# Mutations in a minibinder against a dynein heavy chain C-terminal domain-containing protein

The target is a dynein heavy chain C-terminal domain-containing protein from Eumetazoa.

Target sequence: MGLWYSDLLSRVKELDAWTQDMSLPGSVWLGGLFNPQSFLTAVMQQTARKMEWPLDKMCISVEVTKKWSEEMGCAPREGAYVHGLYVEGARWDMSAGSITESRNKELTPLVPVILLRSVTVDRQESRVAQMYACPLYKTKTRGPTFVWTFHMRTRDKPARWILGGVALLLQV

Starting binder sequence: GNEEKIKELLRELIFVMAVGYKEGEEKEYKEEVKSLIEEILSLANKEQREKVKNLVFIFVAIFMGDFDVYDEAVEKHSN

This is the structural model for those sequences.
Amino acid sequence: MGLWYSDLLSRVKELDAWTQDMSLPGSVWLGGLFNPQSFLTAVMQQTARKMEWPLDKMCISVEVTKKWSEEMGCAPREGAYVHGLYVEGARWDMSAGSITESRNKELTPLVPVILLRSVTVDRQESRVAQMYACPLYKTKTRGPTFVWTFHMRTRDKPARWILGGVALLLQV
Amino acid sequence: GNEEKIKELLRELIFVMAVGYKEGEEKEYKEEVKSLIEEILSLANKEQREKVKNLVFIFVAIFMGDFDVYDEAVEKHSN
Repeated sequence: MGLWYSDLLSRVKELDAWTQDMSLPGSVWLGGLFNPQSFLTAVMQQTARKMEWPLDKMCISVEVTKKWSEEMGCAPREGAYVHGLYVEGARWDMSAGSITESRNKELTPLVPVILLRSVTVDRQESRVAQMYACPLYKTKTRGPTFVWTFHMRTRDKPARWILGGVALLLQV
Repeated sequence: GNEEKIKELLRELIFVMAVGYKEGEEKEYKEEVKSLIEEILSLANKEQREKVKNLVFIFVAIFMGDFDVYDEAVEKHSN
């Protein structure tokens, strides 16, 4: 049996665990999903249907927590906690709550659990914090493996991260 | 119990969505998925209904990428 069959079984096993509690887990392993783009769209669509907001006026709000997946006991009231994201070209500084420069020999450090919520574009744009529009890819190949753009807090000018080619990866 | 049957059907739904698609048989695949969702929703009591609907919605998104099958199933059996 090829690696794709093994990979398929692993992904099915992850979702089977969700059936035990009939709910999302405390944190979703985003890289384990068959279609992470569609998961993110579903997060928005659930909110859109509940709030009766037009999808084209909505976006995903990204809040990196100070917790790891083992610490998440239950899903959030709104949105989802996700984990298993790595950043290439930078690191997440938990104390600063922002992207910062890599340390020596830190190739693709792990990012803490992220809270994803759907918000209106107006509310997102009203945030005063400086943000980097960080692309998320499934793999180091980048390009066609693009998933989404996560707006992440940064103390440095976003141009620094653009020039450094900083991206999030689901698989390293 | 009722809860155990729902879990069994949810696992079957995952399996069908993951490995049940065959090119040229898209309509049969969608009808099988829809039928499983309808059965799951018919078994869910008032206390389970929203949890089950939310989970099925996410499963459909993950595997199918659109919500037509979910919406059709919910419309028939939740109203």

All structures here are computed models, and every binding outcome is a prediction drawn from them rather than a measurement.

Variant 1. F59A removes the aromatic ring of binder Phe59, which sits in helix 3 against target Leu15, Trp18 and Thr19. The mutation is predicted to destabilize the complex greatly, so the starting design remains the parent sequence. Ala59 makes no lasting contact with the target. A methyl group probably leaves this largely hydrophobic patch unfilled, and new contacts from helix 1 do not compensate.

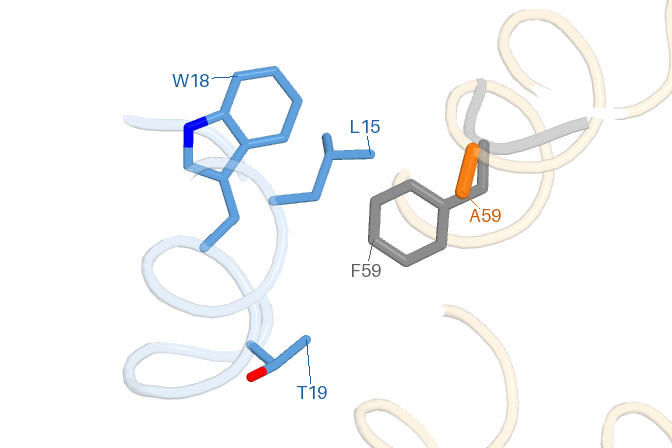
F59A beside target Leu15, Trp18 and Thr19, with the old side chain in gray, the new one in orange and target residues in blue. The close-ups each come from a single predicted structure, whose polar contacts are dashed; the description keeps to bonds found in a majority of the models.

Variant 2. L55V shortens binder Leu55, a helix 3 residue touching target Trp18, Met22 and Ser23. The change is predicted to destabilize the complex and is dropped. Val55 keeps Met22 and Ser23 but misses Trp18, which binder Ile58 now touches. Leucine's longer reach likely lets it span both the tryptophan and the adjoining loop.

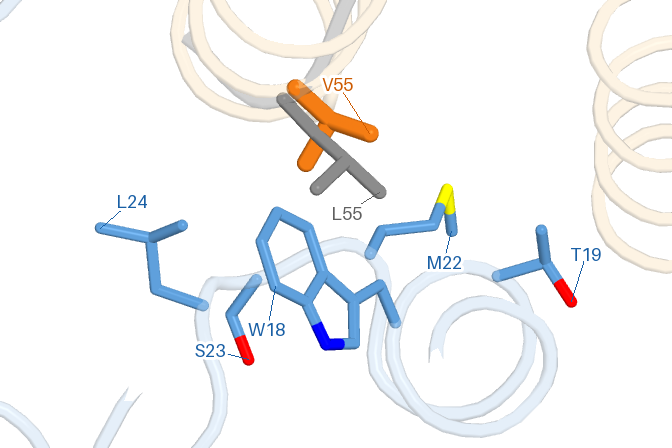
L55V with target Trp18, Thr19, Met22, Ser23 and Leu24.

Variant 3. F63L replaces binder Phe63, which lies in helix 3 against target Leu15 and Phe34. The models predict a more stable complex, and this variant becomes the parent sequence. Leu63 keeps both partners, while binder Ile6, Ile62 and Phe67 gain target Met22, Leu33 and Thr41, respectively. The smaller hydrophobic side chain may let the surrounding surfaces settle closer together.

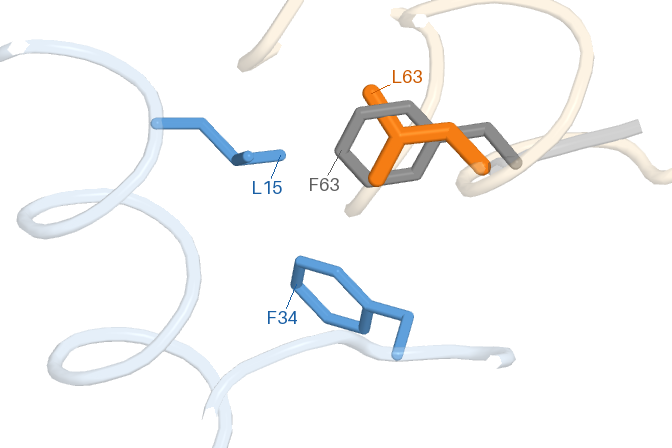
F63L with target Leu15 and Phe34.

Variant 4. I14V takes a methyl group from binder Ile14, which contacts target Val12 and Leu15 from helix 1. Destabilization is predicted, and the parent sequence keeps isoleucine. Val14 touches only Leu15, and binder Ile6 loses target Met22. In this background, the extra carbon seems useful for reaching Val12.

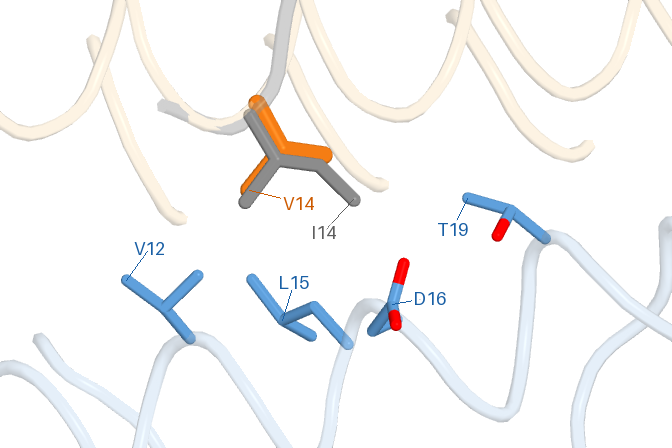
I14V with target Val12, Leu15, Asp16 and Thr19.

Variant 5. I62H puts a polar ring in place of binder Ile62, a helix 3 residue nestled among target Leu15, Trp18, Leu33 and Phe39. This is predicted to destabilize the complex and is not kept. His62 forms hydrogen bonds to the backbone of target Phe34 and Asn35 but loses Trp18. Those bonds probably fail to repay the cost of stripping water from histidine in a hydrophobic pocket.

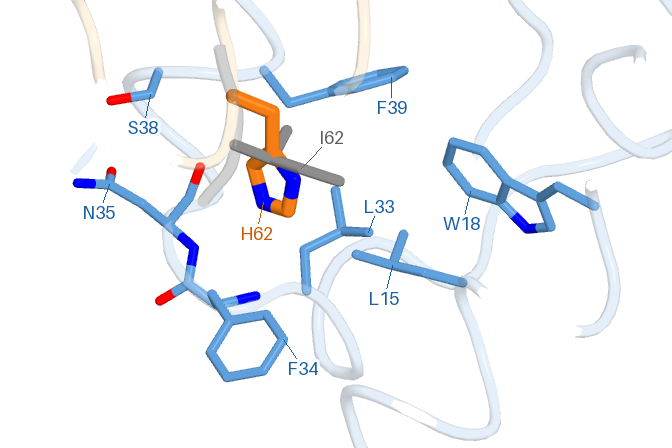
I62H with target Leu15, Trp18, Leu33, Phe34, Asn35, Ser38 and Phe39.

Variant 6. R11H alters binder Arg11, which rests on target Asp16 and Thr19 from helix 1. Predicted stability is essentially unchanged, and arginine stays. His11 loses Thr19 but still touches Asp16 and forms a hydrogen bond with it. A hydrogen bond donor appears to serve this acidic neighbor about as well as a full positive charge.

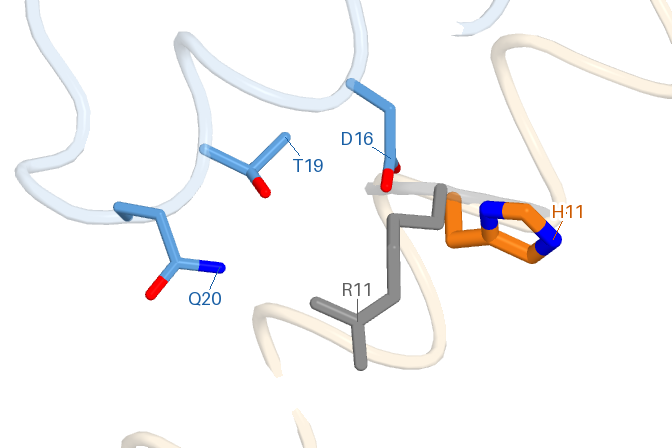
R11H with target Asp16, Thr19 and Gln20.

Variant 7. A61V enlarges binder Ala61 in helix 3, which only grazes target Ser38 and Ala42. The complex is predicted to be less stable, so alanine is retained. Val61 presses against both residues, but binder Ile62 loses target Leu33, and binder Phe67 loses Thr41 and Ala42. The added bulk may displace its neighbors, and valine also suits a helix less well than alanine.

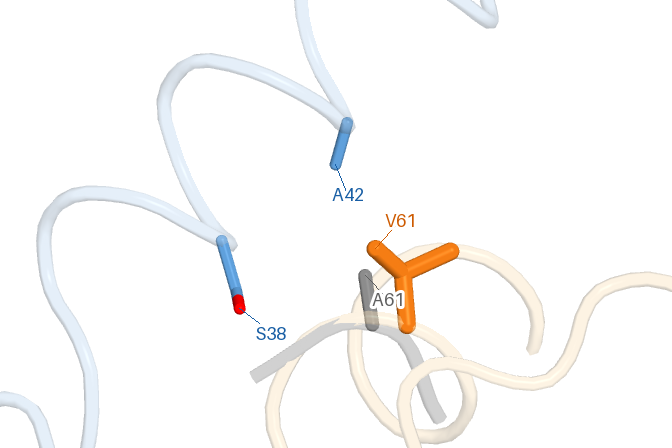
A61V with target Ser38 and Ala42.

Variant 8. L10Y introduces an aromatic ring at binder Leu10, which meets target Thr19 and Met22 from helix 1. A large destabilization is predicted, and the variant is set aside. Tyr10 has the same partners, while binder Arg11 loses Thr19 and gains a salt bridge to Asp16. These contacts hardly explain so large an effect, though the ring may be too bulky for the space.

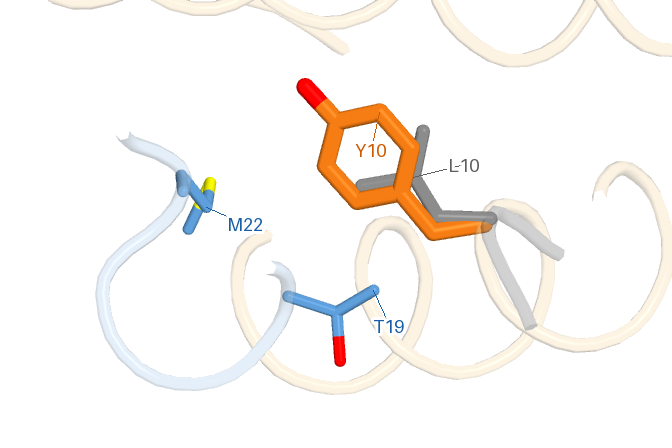
L10Y with target Thr19 and Met22.

Variant 9. L63R places a positive charge at binder Leu63, which lies against target Leu15 and Phe34. It is predicted to destabilize the complex severely, and the parent sequence stands. Arg63 touches only Phe34, and neighboring binder Ile62 also loses Leu15. The likely cost is a charged group on a hydrophobic surface, with no acidic partner among its contacts.

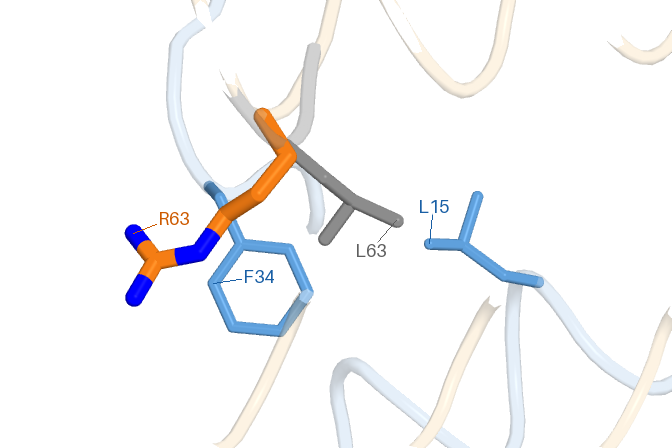
L63R with target Leu15 and Phe34.

Variant 10. R11E reverses the charge of binder Arg11, whose partners are target Asp16 and Thr19. The predicted complex is far less stable, so the mutation is discarded. Glu11 forms a hydrogen bond to target Gln20 but brings its negative charge close to Asp16. Since histidine is tolerated here, repulsion is a likelier cause than the loss of arginine itself.

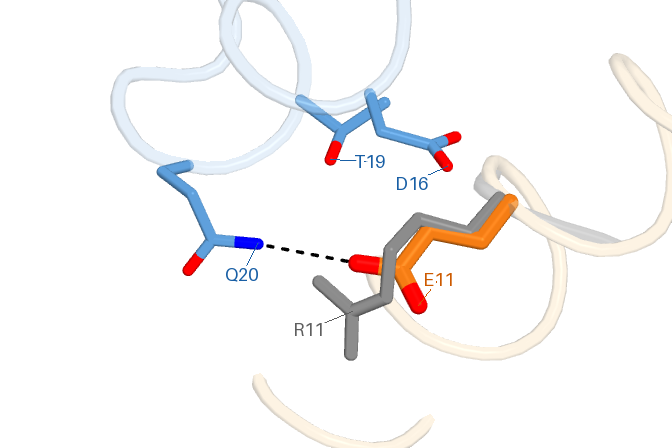
R11E with target Asp16, Thr19 and Gln20.

Variant 11. K7Y replaces binder Lys7 in helix 1, which lies along target Gln20 and donates a hydrogen bond to its backbone. The mutation is predicted to destabilize the complex markedly, and lysine stays. Tyr7 touches Thr19 and Gln20 without that bond, and binder Arg11 loses Thr19. A flexible amine probably reaches the backbone carbonyl in a way that a rigid ring cannot.

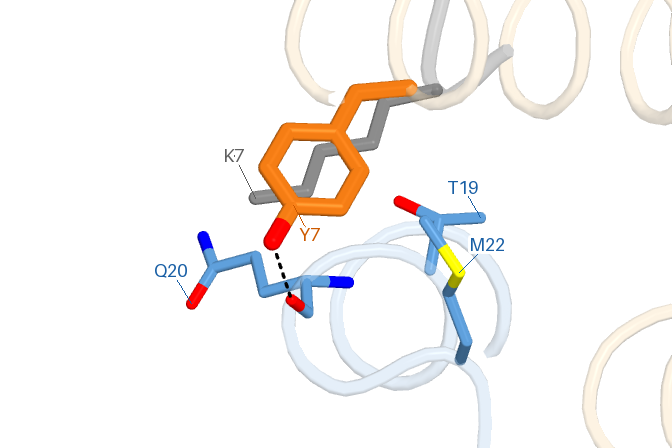
K7Y with target Thr19, Gln20 and Met22.

Variant 12. I62V trims binder Ile62 in its pocket of target Leu15, Trp18, Leu33 and Phe39. The models show no appreciable change in stability, and the parent sequence is unchanged. Val62 loses Trp18 but holds the others, and its backbone forms a hydrogen bond with that of target Asn35. Histidine also loses Trp18, so the comparison suggests that staying nonpolar matters more than that contact.

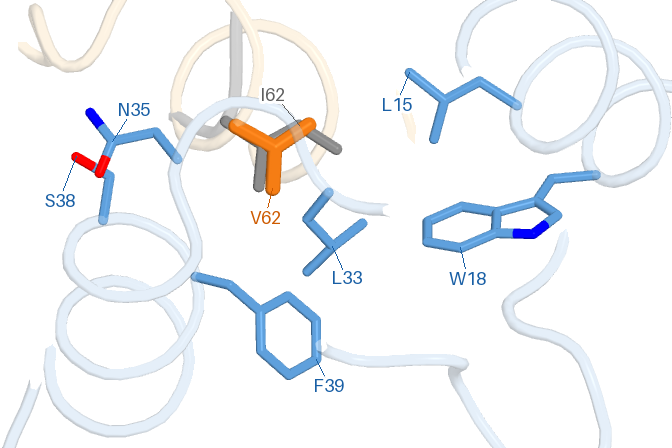
I62V with target Leu15, Trp18, Leu33, Asn35, Ser38 and Phe39.

Variant 13. I62M gives a longer, unbranched side chain to binder Ile62, which again starts against target Leu15, Trp18, Leu33 and Phe39. This is predicted to stabilize the complex, and the new parent sequence carries F63L+I62M. Met62 keeps those partners and adds Ser38. Binder Phe15 gains target Leu8 and Leu9, although some helix 3 contacts lapse. Flexible methionine plausibly fills the pocket more completely while remaining hydrophobic.

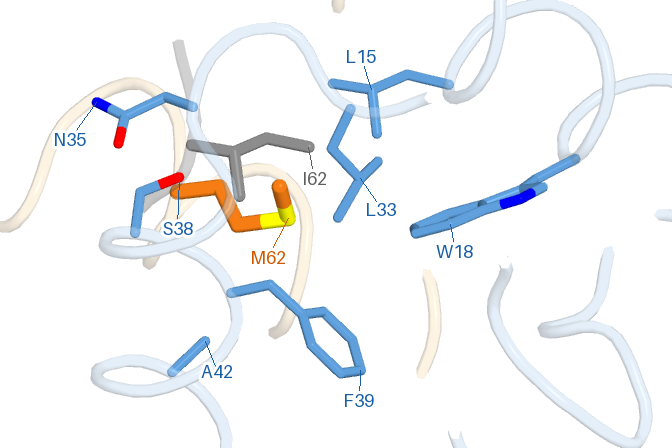
I62M with target Leu15, Trp18, Leu33, Asn35, Ser38, Phe39 and Ala42.

Variant 14. L63M changes binder Leu63, which in the current parent sequence touches only target Leu15. Predicted stability falls sharply, and leucine is kept. Met63 contacts target Leu8, Arg11 and Leu15, but the binder shifts on the target, and its helix 1 loses contacts with Asp16, Gln20 and Met22. Together with the phenylalanine and arginine results, this suggests that the position needs a compact shape as well as hydrophobicity.

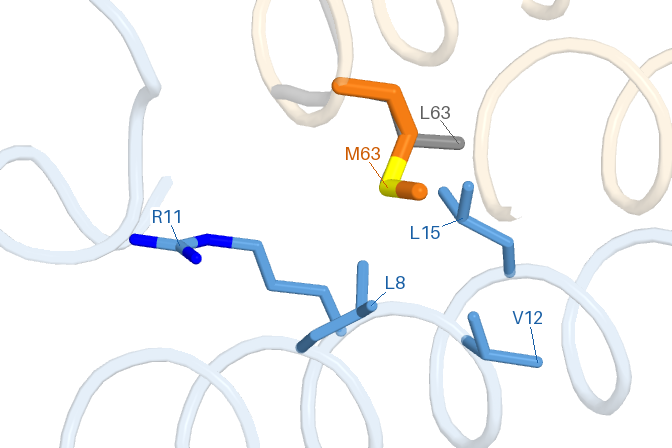
L63M with target Leu8, Arg11, Val12 and Leu15, with the old binder laid onto the new pose.

Variant 15. F59L substitutes an aliphatic side chain for binder Phe59, which covers target Leu15, Trp18 and Thr19. The substitution is predicted to destabilize the complex strongly and is not carried forward. Leu59 reaches only Trp18, and binder Ile14 and Phe15 also lose contacts. With alanine faring badly too, the broad ring appears necessary to span this patch.

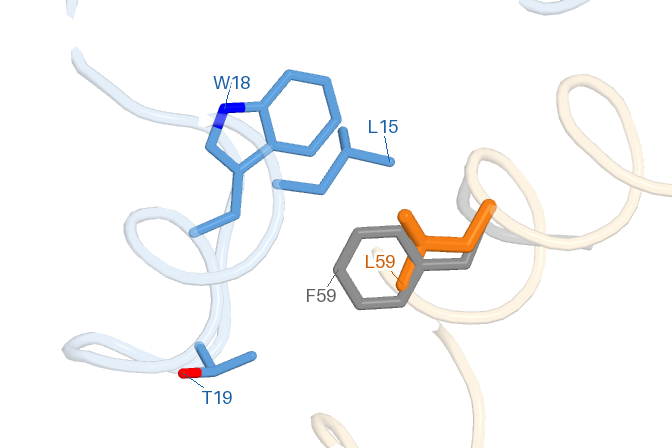
F59L with target Leu15, Trp18 and Thr19.

Variant 16. G20A adds a methyl group to binder Gly20, a loop residue with no persistent target contact. The predicted effect is neutral, and glycine remains. Ala20 likewise stays clear of the target. Nearby binder Ala18 and Tyr21 pick up target Phe34, and Tyr21 forms a hydrogen bond to Asn35, but losses along helix 1 may offset these gains.

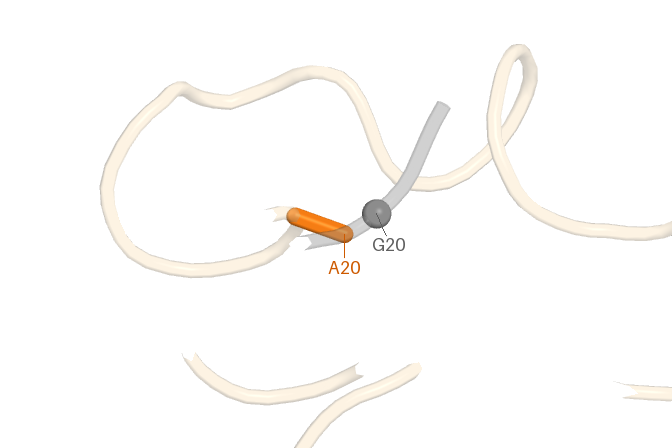
G20A, with no target residue close enough to be drawn.

Variant 17. A61G removes the methyl group of binder Ala61, which now rests on target Ala42. The complex is predicted to be about as stable as before, and the parent sequence keeps alanine. Gly61 only brushes Ala42 and Gln45, while binder Ile58 gains Ala42. Given the valine result, this position seems to need smallness more than any contact of its own.

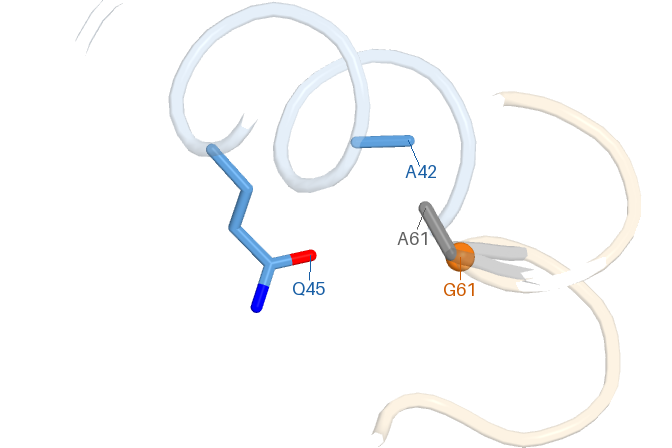
A61G with target Ala42 and Gln45.

Variant 18. I14V again shortens binder Ile14, which in the Met62 background touches target Val12, Leu15 and Asp16. Little change in stability is predicted, and isoleucine is retained. Val14 loses Asp16 but this time holds Val12 as well as Leu15. That may explain the milder outcome than in variant 4, and it suggests that a mutation's cost depends on the surrounding packing.

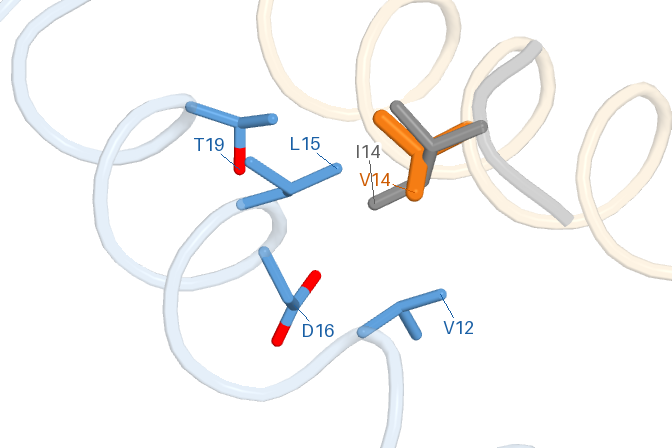
I14V in the Met62 background with target Val12, Leu15, Asp16 and Thr19.

The best design overall is variant 13, which carries F63L+I62M. It is predicted to form a much more stable complex than the starting design, and its interface is modeled with confidence.

Final binder sequence: GNEEKIKELLRELIFVMAVGYKEGEEKEYKEEVKSLIEEILSLANKEQREKVKNLVFIFVAMLMGDFDVYDEAVEKHSN

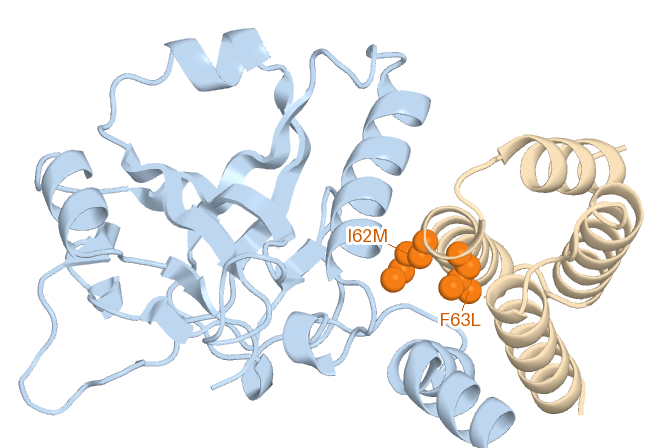
The whole final complex, with the target in pale blue, the binder in pale orange and the side chains that differ from the start as orange spheres.

The predictions favor a binder that closely covers the target's hydrophobic surface around Leu15, Trp18, Leu33 and Phe39. Binder helix 3 carries this center with an aromatic ring at position 59, a flexible hydrophobic methionine at 62 and a compact leucine at 63. Leucine at 55 links Trp18 to the target's Met22 loop, while position 61 does best as alanine or glycine opposite Ala42.

On binder helix 1, the models favor leucine at 10 against target Thr19 and Met22, lysine at 7 for the Gln20 backbone, and arginine or histidine at 11 beside Asp16. Isoleucine is the safer choice at 14, where valine is tolerated in only one background. The final model also sets binder Phe15 and Val19 against target Leu8, binder Phe57 and Phe67 against Gln45 and Arg49, and binder Asp71 in a salt bridge with Arg49, though no variant tests these positions.

The predictions argue against shrinking binder positions 55 or 59, putting histidine at 62 or arginine or methionine at 63, adding bulk at 7, 10 or 61, and placing a negative charge next to target Asp16. New contacts alone are a poor guide, because several variants gain them and are still predicted to destabilize the complex.